# Fitting a nanobody to an SSI family inhibitor

A lone tryptophan marks one edge of the binding site on this target, an SSI family serine proteinase inhibitor from Planosporangium. Beside its loop run strands bearing leucines, valine and threonines, with charged residues nearby.

The target sequence, possibly one domain of the protein: MTAPSAATLSAARTTLLLTAARGEDGDRVDRTAVLTCAPAGGTHPAASQACGELSSVAGEVAALSEGSGSCILMYDPVTVTLRGWWQGEEKYFRATYSNSCVLHRQTHAVFDF

The starting nanobody: QVQLVESGGGSVQAGGSLRLSCAASGYTLSDRFTGWFRQAPGKEREGVAALYDLFSFTYYADSVKGRFTVSLDNAKNTVYLQMNSLKPEDTALYYCAAARRALGRPGEPDDYDYWGQGTQVTVSA

A model of the two together, with the target as the first chain:
């Protein structure tokens, strides 16, 4: 018989910190959101949609399918991170996109906050 | 009721070090943004450093990066600011702050809900 630990109880949920920073360095963070899933919540303005999109790829942001549409070829980089727990497993993602249009095309609602 | 109490301020020569402490009661710091801010005379309050311990997240203003380190001792519910290689322009009243909810901007004072009364840091040339 095993009792759940505090880490096990926290890790059975999905709780993520999402950040966006201007530039390539990730240091100038100017937007953050907490995202929970099952149930969807936190401070993310589109938590249900973001949870659904992440669920389709088991929390692996890099596996999201590129959306349709075109973006202007302007270099105004944004660096995003996702960190925390997805269904009990620690997750980390970091990427720099050439602009916010490309970020949205690649990550859909996940970093729309 | 929430209380944040800063300590560790003082006077030091340029190049020196200080460690600020902020003990919290009535509020757990590890599951929220907690930050350090400063205000020099005639200037607006500015973000210095912040963390969200649960997510191992830290933030530093460009002016202090590499010199200051923010950390949290969960057992003492106390956040620290280790300030190394201090410069005269670091002279300010330093405040500890905590957010009631997750924030949009970790360095923005308007996004924090609870504030300490401040501790003075003075760096002489």
């Amino acid at each position: 018989m095993t009792a759940p630990s505090a880490a096990t109880l926290s890790a059975a949920r999905t709780t993520l910190l999402l950040t966006a920073a201007r530039g390539e360095d990730g240091d100038r963070v100017d937007r953050t959101a907490v995202l929970t899933c099952a149930p969807a919540g936190g401070t993310h303005p589109a938590a249900s949609q973001a949870c659904g999109e992440l669920s389709s790829v088991a929390g692996e942001v890099a596996a999201l399918s590129e959306g349709s549409g075109s973006c202007i070829l302007m270099y105004d980089p944004v660096t995003v991170t996702l960190r925390g727990w997805w269904q009990g497993e620690e997750k980390y993602f970091r990427a720099t996109y050439s602009n916010s249009c490309v970020l949205h095309r690649q990550t859909h609602a996940v970093f729309d906050f | 009721q929430v209380q944040l109490v800063e300590s560790g301020g003082g006077s030091v020569q340029a190049g020196g070090s200080l460690r600020l402490s902020c003990a919290a009661s009535g509020y757990t710091l590890s599951d929220r943004f907690t930050g350090w801010f400063r205000q020099a005379p005639g200037k607006e309050r500015e973000g210095v450093a912040a963390l969200y311990d649960l997510f191992s997240f830290t933030y530093y203003a460009d002016s202090v990066k590499g010199r200051f380190t923010v950390s949290l001792d969960n057992a003492k519910n106390t956040v620290y600011l280790q300030m190394n290689s201090l410069k005269p322009e670091d002279t300010a009243l330093y405040y500890c702050a905590a957010a009631r909810r997750a924030l949009g901007r970790p360095g923005e004072p308007d996004d924090y809900d609870y504030w300490g009364q401040g501790t003075q840091v003075t760096v002489s040339a």

Numbering runs sequentially along each chain, without an antibody scheme. Every structure here, and every gain, loss or tie, is a computational estimate rather than a measurement.

At the start, the binder's CDR2 loop lays Phe55 and Phe57 across the surface around the target's Leu17, while CDR3 hydrogen-bonds to the target's Arg31 and Thr32. Each variant is built on the working design, the best so far, and compared with it.

## R105K

Would R105K hurt how this binder sticks to the target? No, the prediction is that it helps. The binder's Arg105, in CDR3, rests against the target's Asp30. Lysine keeps the positive charge but only grazes Asp30 and Thr32, so the contacts don't explain the gain. Lys105 joins the working design.

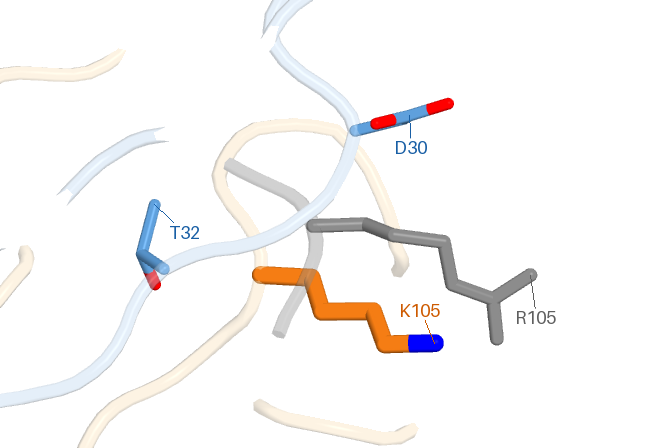
R105K beside the target's Asp30 and Thr32, with the old side chain gray, the new one orange and target residues blue. The close-ups each come from a single predicted structure, whose polar contacts are dashed; a bond that most other predictions lack is treated as absent in the text.

## F57H

Would the F57H variant outcompete the working design? No, it is predicted to lose badly. The binder's Phe57 covers the target's Leu17, Thr19 and Val29, a largely nonpolar patch. With histidine, no reliable bound arrangement emerges. Its smaller, more polar ring is probably a poor match for that surface.

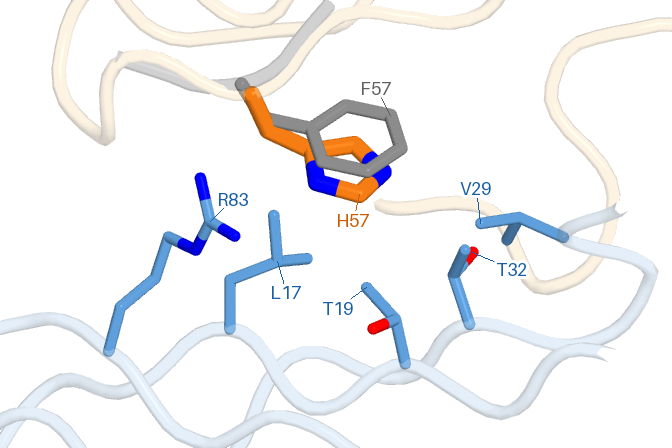
F57H overlaid on the earlier pose, near the target's Leu17, Thr19 and Val29.

## G104Y

What happens to binding in the G104Y variant? It is predicted to go down. The binder's Gly104, in CDR3, hydrogen-bonds through its backbone to the target's Thr32. Tyrosine keeps a backbone bond there and leans on Arg31. Next door, the binder's Leu103 gains a bond to Thr32 but leaves Thr43. The bulky ring may shift a loop that fits better with glycine.

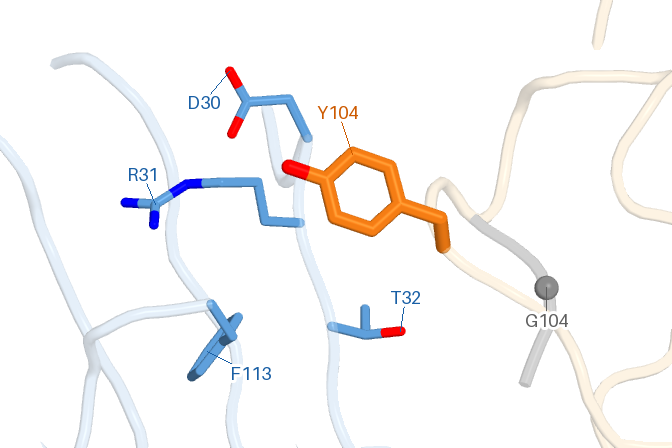
G104Y by the target's Asp30, Arg31 and Thr32, with the old binder overlaid on the new pose.

## D31Y

Would D31Y weaken the binder's hold? Yes, it's predicted to. The binder's Asp31, in CDR1, has no stable contact, whereas tyrosine reaches the target's Ala6 and Leu9, and the binder's Tyr52 picks up Leu17. However, Leu103 loses the target's Thr43, and Lys105 ends up near the target's Arg22. That pairing of positive charges may help offset the added packing.

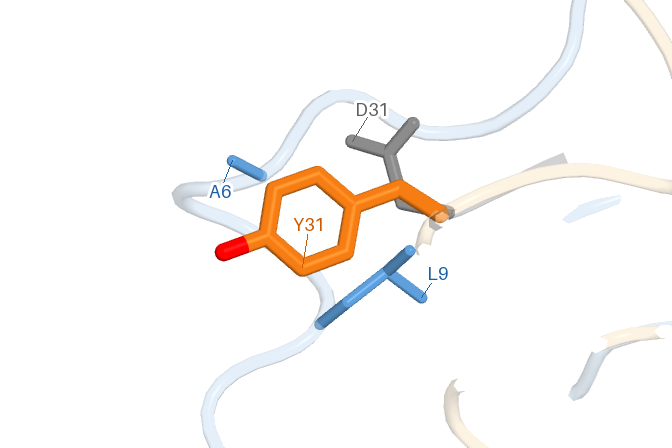
D31Y with the target's Ala6 and Leu9.

## L54F/G107P

Would the L54F/G107P variant beat the working design? No, it should lose by a wide margin. The binder's Leu54, in CDR2, touches the target's Trp85, and phenylalanine extends that contact to Leu9, Ser10 and Thr15. In CDR3, proline brushes the target's Val29 where glycine had no steady partner, while Leu103 again loses Thr43. The larger ring or the stiffer backbone could be responsible, but neither is tested alone.

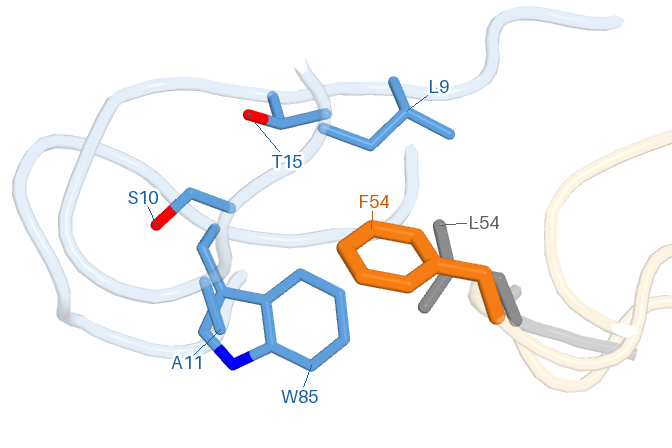
L54F among the target's Leu9, Ser10, Thr15 and Trp85.

## Y52F

What does Y52F do to binding? It likely stays put. The binder's Tyr52, in CDR2, lies against the target's Val34. Phenylalanine keeps that contact and adds Leu9 and Leu17, and the binder's Leu54 also reaches Leu9. The hydroxyl seems dispensable among these nonpolar neighbors, but removing it brings no clear benefit, so the working design keeps tyrosine.

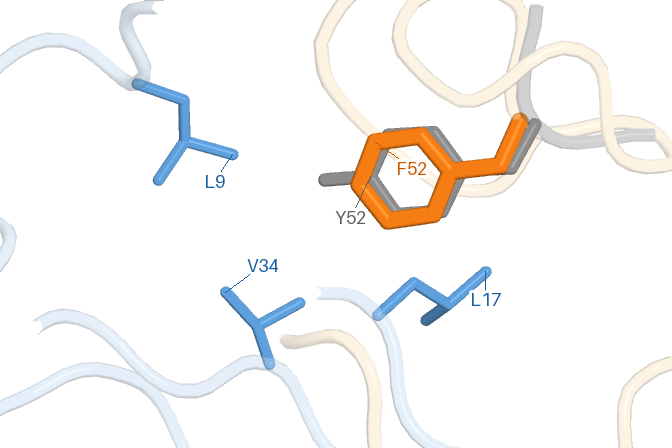
Y52F with the target's Leu9, Leu17 and Val34.

## F57S

Would F57S hurt binding? Yes, the predicted damage is large, and the binder finds no dependable position on the target. Serine is tiny and polar, so it would presumably leave bare the target's Leu17, Thr19 and Val29, which the phenyl ring covers.

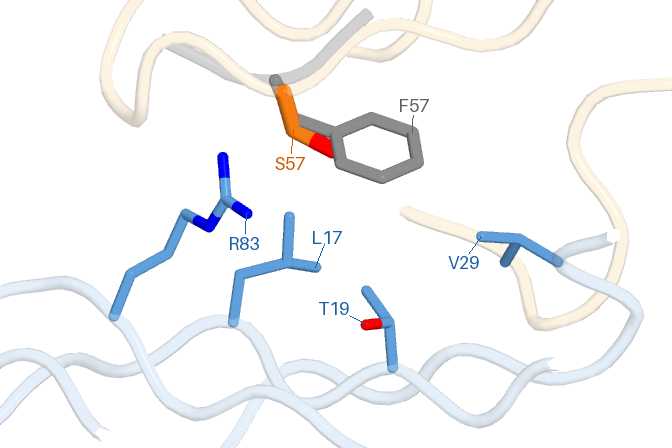
F57S overlaid on the earlier pose, facing the target's Leu17, Thr19 and Val29.

## F57Q

Could the F57Q variant outcompete the working design? No, it is expected to fall far behind, and its placement is uncertain. Glutamine has more reach than serine, but ends in an amide that prefers hydrogen-bonding partners. The target's Leu17 and Val29 side chains offer none, so length alone seems insufficient.

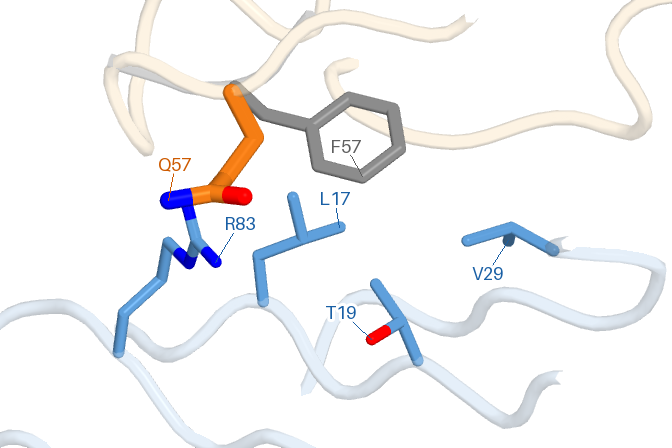
F57Q overlaid on the earlier pose, by the target's Leu17, Thr19 and Val29.

## F57L

What happens to binding with F57L? It likely drops sharply, with no trustworthy model of the complex. This is informative because leucine is hydrophobic too. The patch formed by the target's Leu17, Thr19 and Val29 appears to need the broad, flat face of phenylalanine, which a smaller branched chain cannot supply.

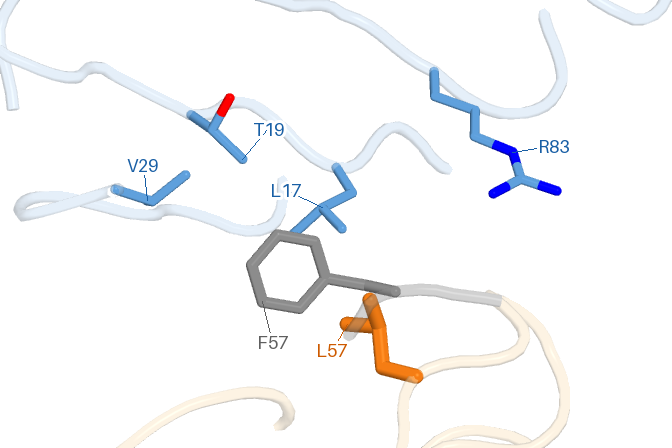
F57L near the target's Leu17, Thr19 and Val29.

## F55N/F57L

Would F55N/F57L hurt how the binder sticks? Yes, severely, according to the prediction, and no convincing complex forms. The binder's Phe55 normally nestles between the target's Thr15 to Leu17 and its Arg83 to Trp85. A small, polar asparagine seems ill suited to that space, but F57L alone already does comparable harm, so the cost of F55N is unknown.

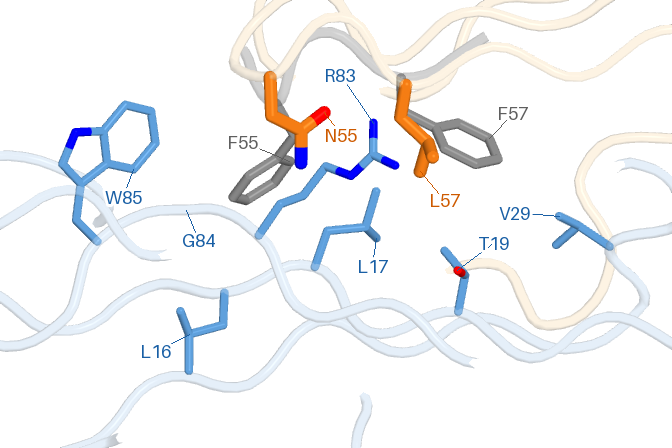
F55N/F57L overlaid on the earlier pose, with the target's Leu17, Val29, Arg83 and Trp85.

## F57E

Would the F57E variant win out over the working design? No, a heavy loss is predicted, with no settled binding arrangement. Glutamate would put a negative charge where the ring meets the target's Leu17 and Val29, and burying charge there is probably costly. The target's nearby Arg83 evidently doesn't rescue it.

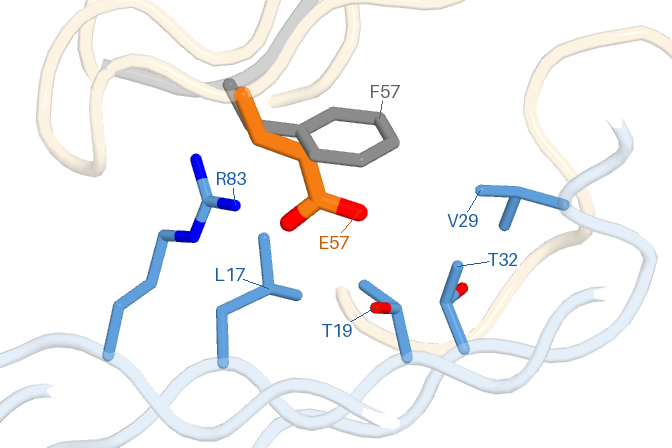
F57E overlaid on the earlier pose, near the target's Leu17, Thr19, Val29 and Arg83.

## F33A

Where does binding go in the F33A variant? It likely goes down steeply. The binder's Phe33, in CDR1, touches the target's Leu17 and Thr32, and alanine holds on to neither. CDR3 changes too: Gly104 loses its backbone bond to Thr32, while Leu103 gains one and leaves Thr43. This suggests that bulk at position 33 may help support the neighboring loop.

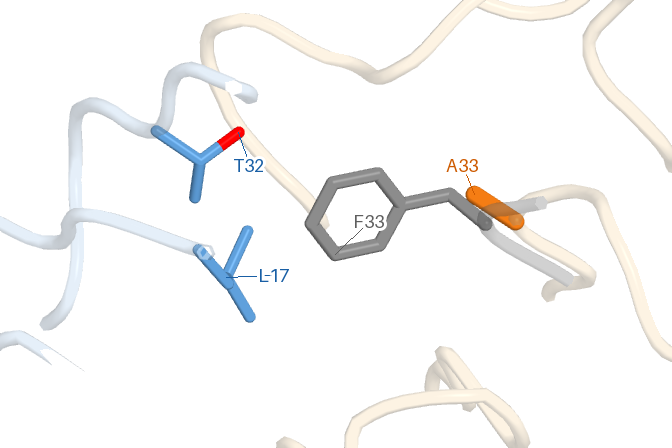
F33A with the target's Leu17 and Thr32.

## F33E/L54I

Would F33E/L54I harm binding? Yes, it's predicted to do great harm, leaving the binder without a credible position. Glutamate replaces the ring beside the target's Leu17 and Thr32 with a charge, while isoleucine changes the branching next to Trp85. The charge is the more drastic change chemically, but the two effects cannot be separated.

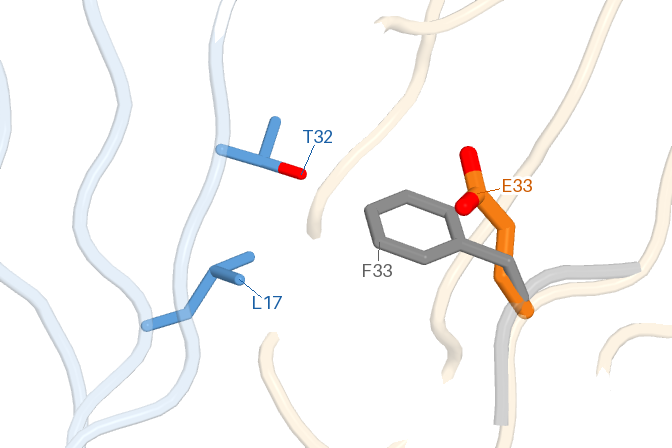
F33E overlaid on the earlier pose, by the target's Leu17 and Thr32.

## D31W/F55I

Would the D31W/F55I variant outcompete the working design? No, it is expected to trail by a long way, and no reliable complex emerges. Tryptophan adds bulk at a CDR1 position that had no steady contact. Isoleucine removes the ring lodged among the target's Leu16, Leu17, Gly84 and Trp85. Either mutation could contribute.

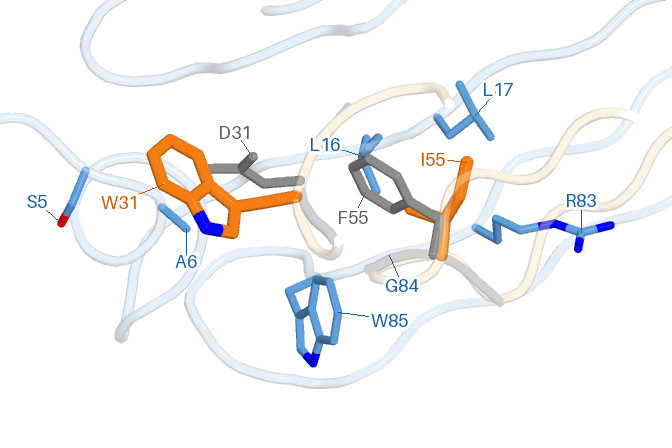
D31W/F55I overlaid on the earlier pose, with the target's Ala6, Leu17, Arg83 and Trp85.

## L103N/D110E

What happens to binding in the L103N/D110E variant? It likely goes up. The binder's Leu103 rests on the target's Ala33 and Thr43. Asparagine stays against Ala33, hydrogen-bonds to both the side chain and backbone of Thr43, and pairs its own backbone with that of Thr32. An amide plausibly suits these polar partners better than leucine does.

Position 110, also in CDR3, has no stable contact before or after, though an indirect contribution remains possible. Both mutations enter the working design.

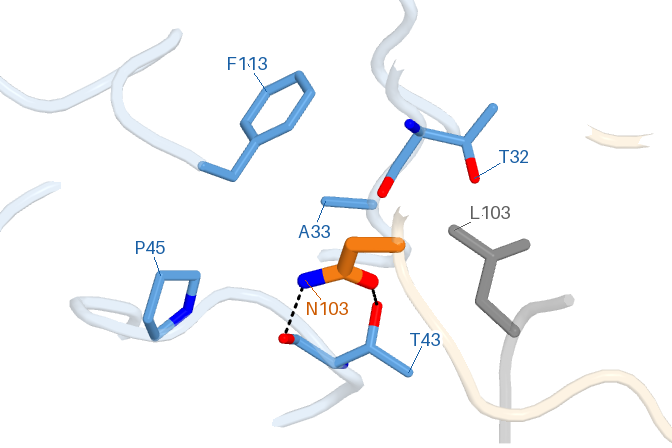
L103N by the target's Thr32, Ala33 and Thr43, with the old binder overlaid on the new pose.

## G104I/P109A

Would G104I/P109A loosen the binder's grip? Yes, it's predicted to. The binder's Gly104 now just skims the target's Asp30, Arg31 and Thr32. Isoleucine makes a backbone bond to Thr32, while position 109 stays out of contact.

The binder's Asp31 and Arg100 gain bonds to the target's Ala6 and Ala3, but Asn103 loses its bond to the Thr43 side chain. As with tyrosine, bulk at 104 may disturb the loop, although losing the proline could matter too.

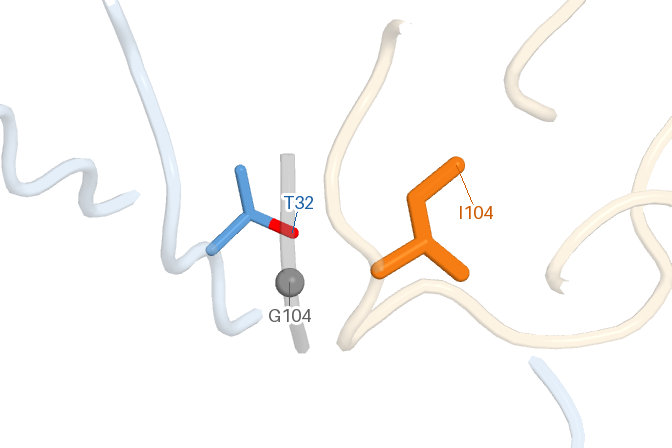
G104I beside the target's Thr32, with the old binder overlaid on the new pose.

## F33I/K105H

Would the F33I/K105H variant outcompete the working design? Yes, plausibly it would, and both mutations are kept. Isoleucine gives up Phe33's contacts with the target's Leu17 and Thr32. Histidine stays against Asp30, without the backbone bond that lysine made there.

Elsewhere, the binder's Arg101 settles onto the target's Val34 and Gly42, and framework Lys65 swaps its salt bridge with Asp27 for a bond to that residue's backbone. Asn103 loses its bond to the Thr43 side chain. Unlike alanine, isoleucine may keep enough bulk to support CDR3, but the contacts don't clearly explain the gain, and neither mutation can take sole credit.

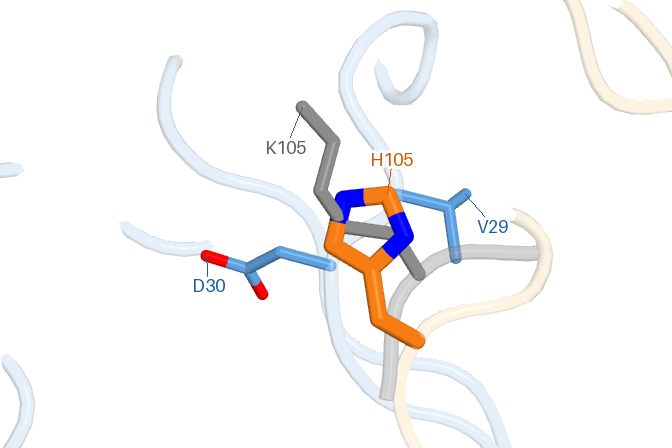
K105H with the target's Val29 and Asp30.

## The resulting design

The F33I/K105H variant is the best overall, and is predicted to bind far better than the starting nanobody. Relative to the start, it carries F33I/L103N/R105H/D110E.

Its sequence: QVQLVESGGGSVQAGGSLRLSCAASGYTLSDRITGWFRQAPGKEREGVAALYDLFSFTYYADSVKGRFTVSLDNAKNTVYLQMNSLKPEDTALYYCAAARRANGHPGEPEDYDYWGQGTQVTVSA

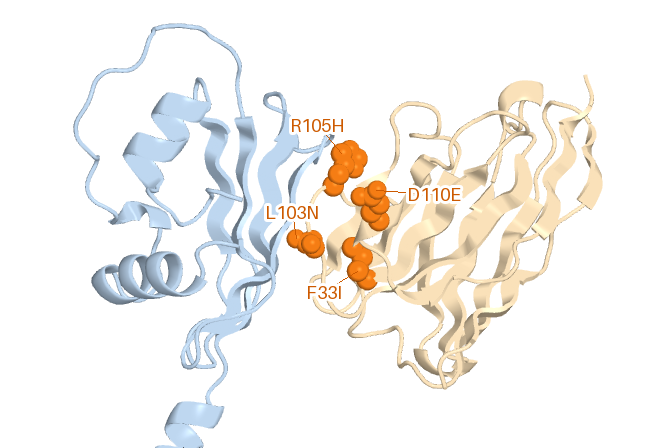
The final complex, with the target pale blue, the binder pale orange and the side chains that differ from the start as orange spheres.

## What this target wants

Above all, the predictions favor phenylalanine at binder position 57, over the target's Leu17, Thr19 and Val29. Every replacement tried, whether polar, charged or aliphatic, is predicted to bind far worse. Phe55, between the target's Leu17 and Trp85, also looks worth keeping, though it is only changed alongside other mutations. Leu54 against Trp85 and Ser56's backbone bond to Arg83 complete this patch, and position 52 accepts either tyrosine or phenylalanine.

In CDR3, the models favor asparagine at 103 beside the target's Thr43, glycine at 104 bonded to Thr32, and lysine or histidine at 105 by Asp30. The binder's Arg101 and Pro106 add packing on the target's Val34 and Val29. From the framework, Asp62 forms a salt bridge with the target's Arg28, and Lys65 meets Asp27.

Position 33 appears to prefer a sizeable hydrophobic side chain, even one that doesn't touch the target. The predictions argue against alanine there, and against bulky residues at 31 or 104, where extra contacts do not bring better computed binding.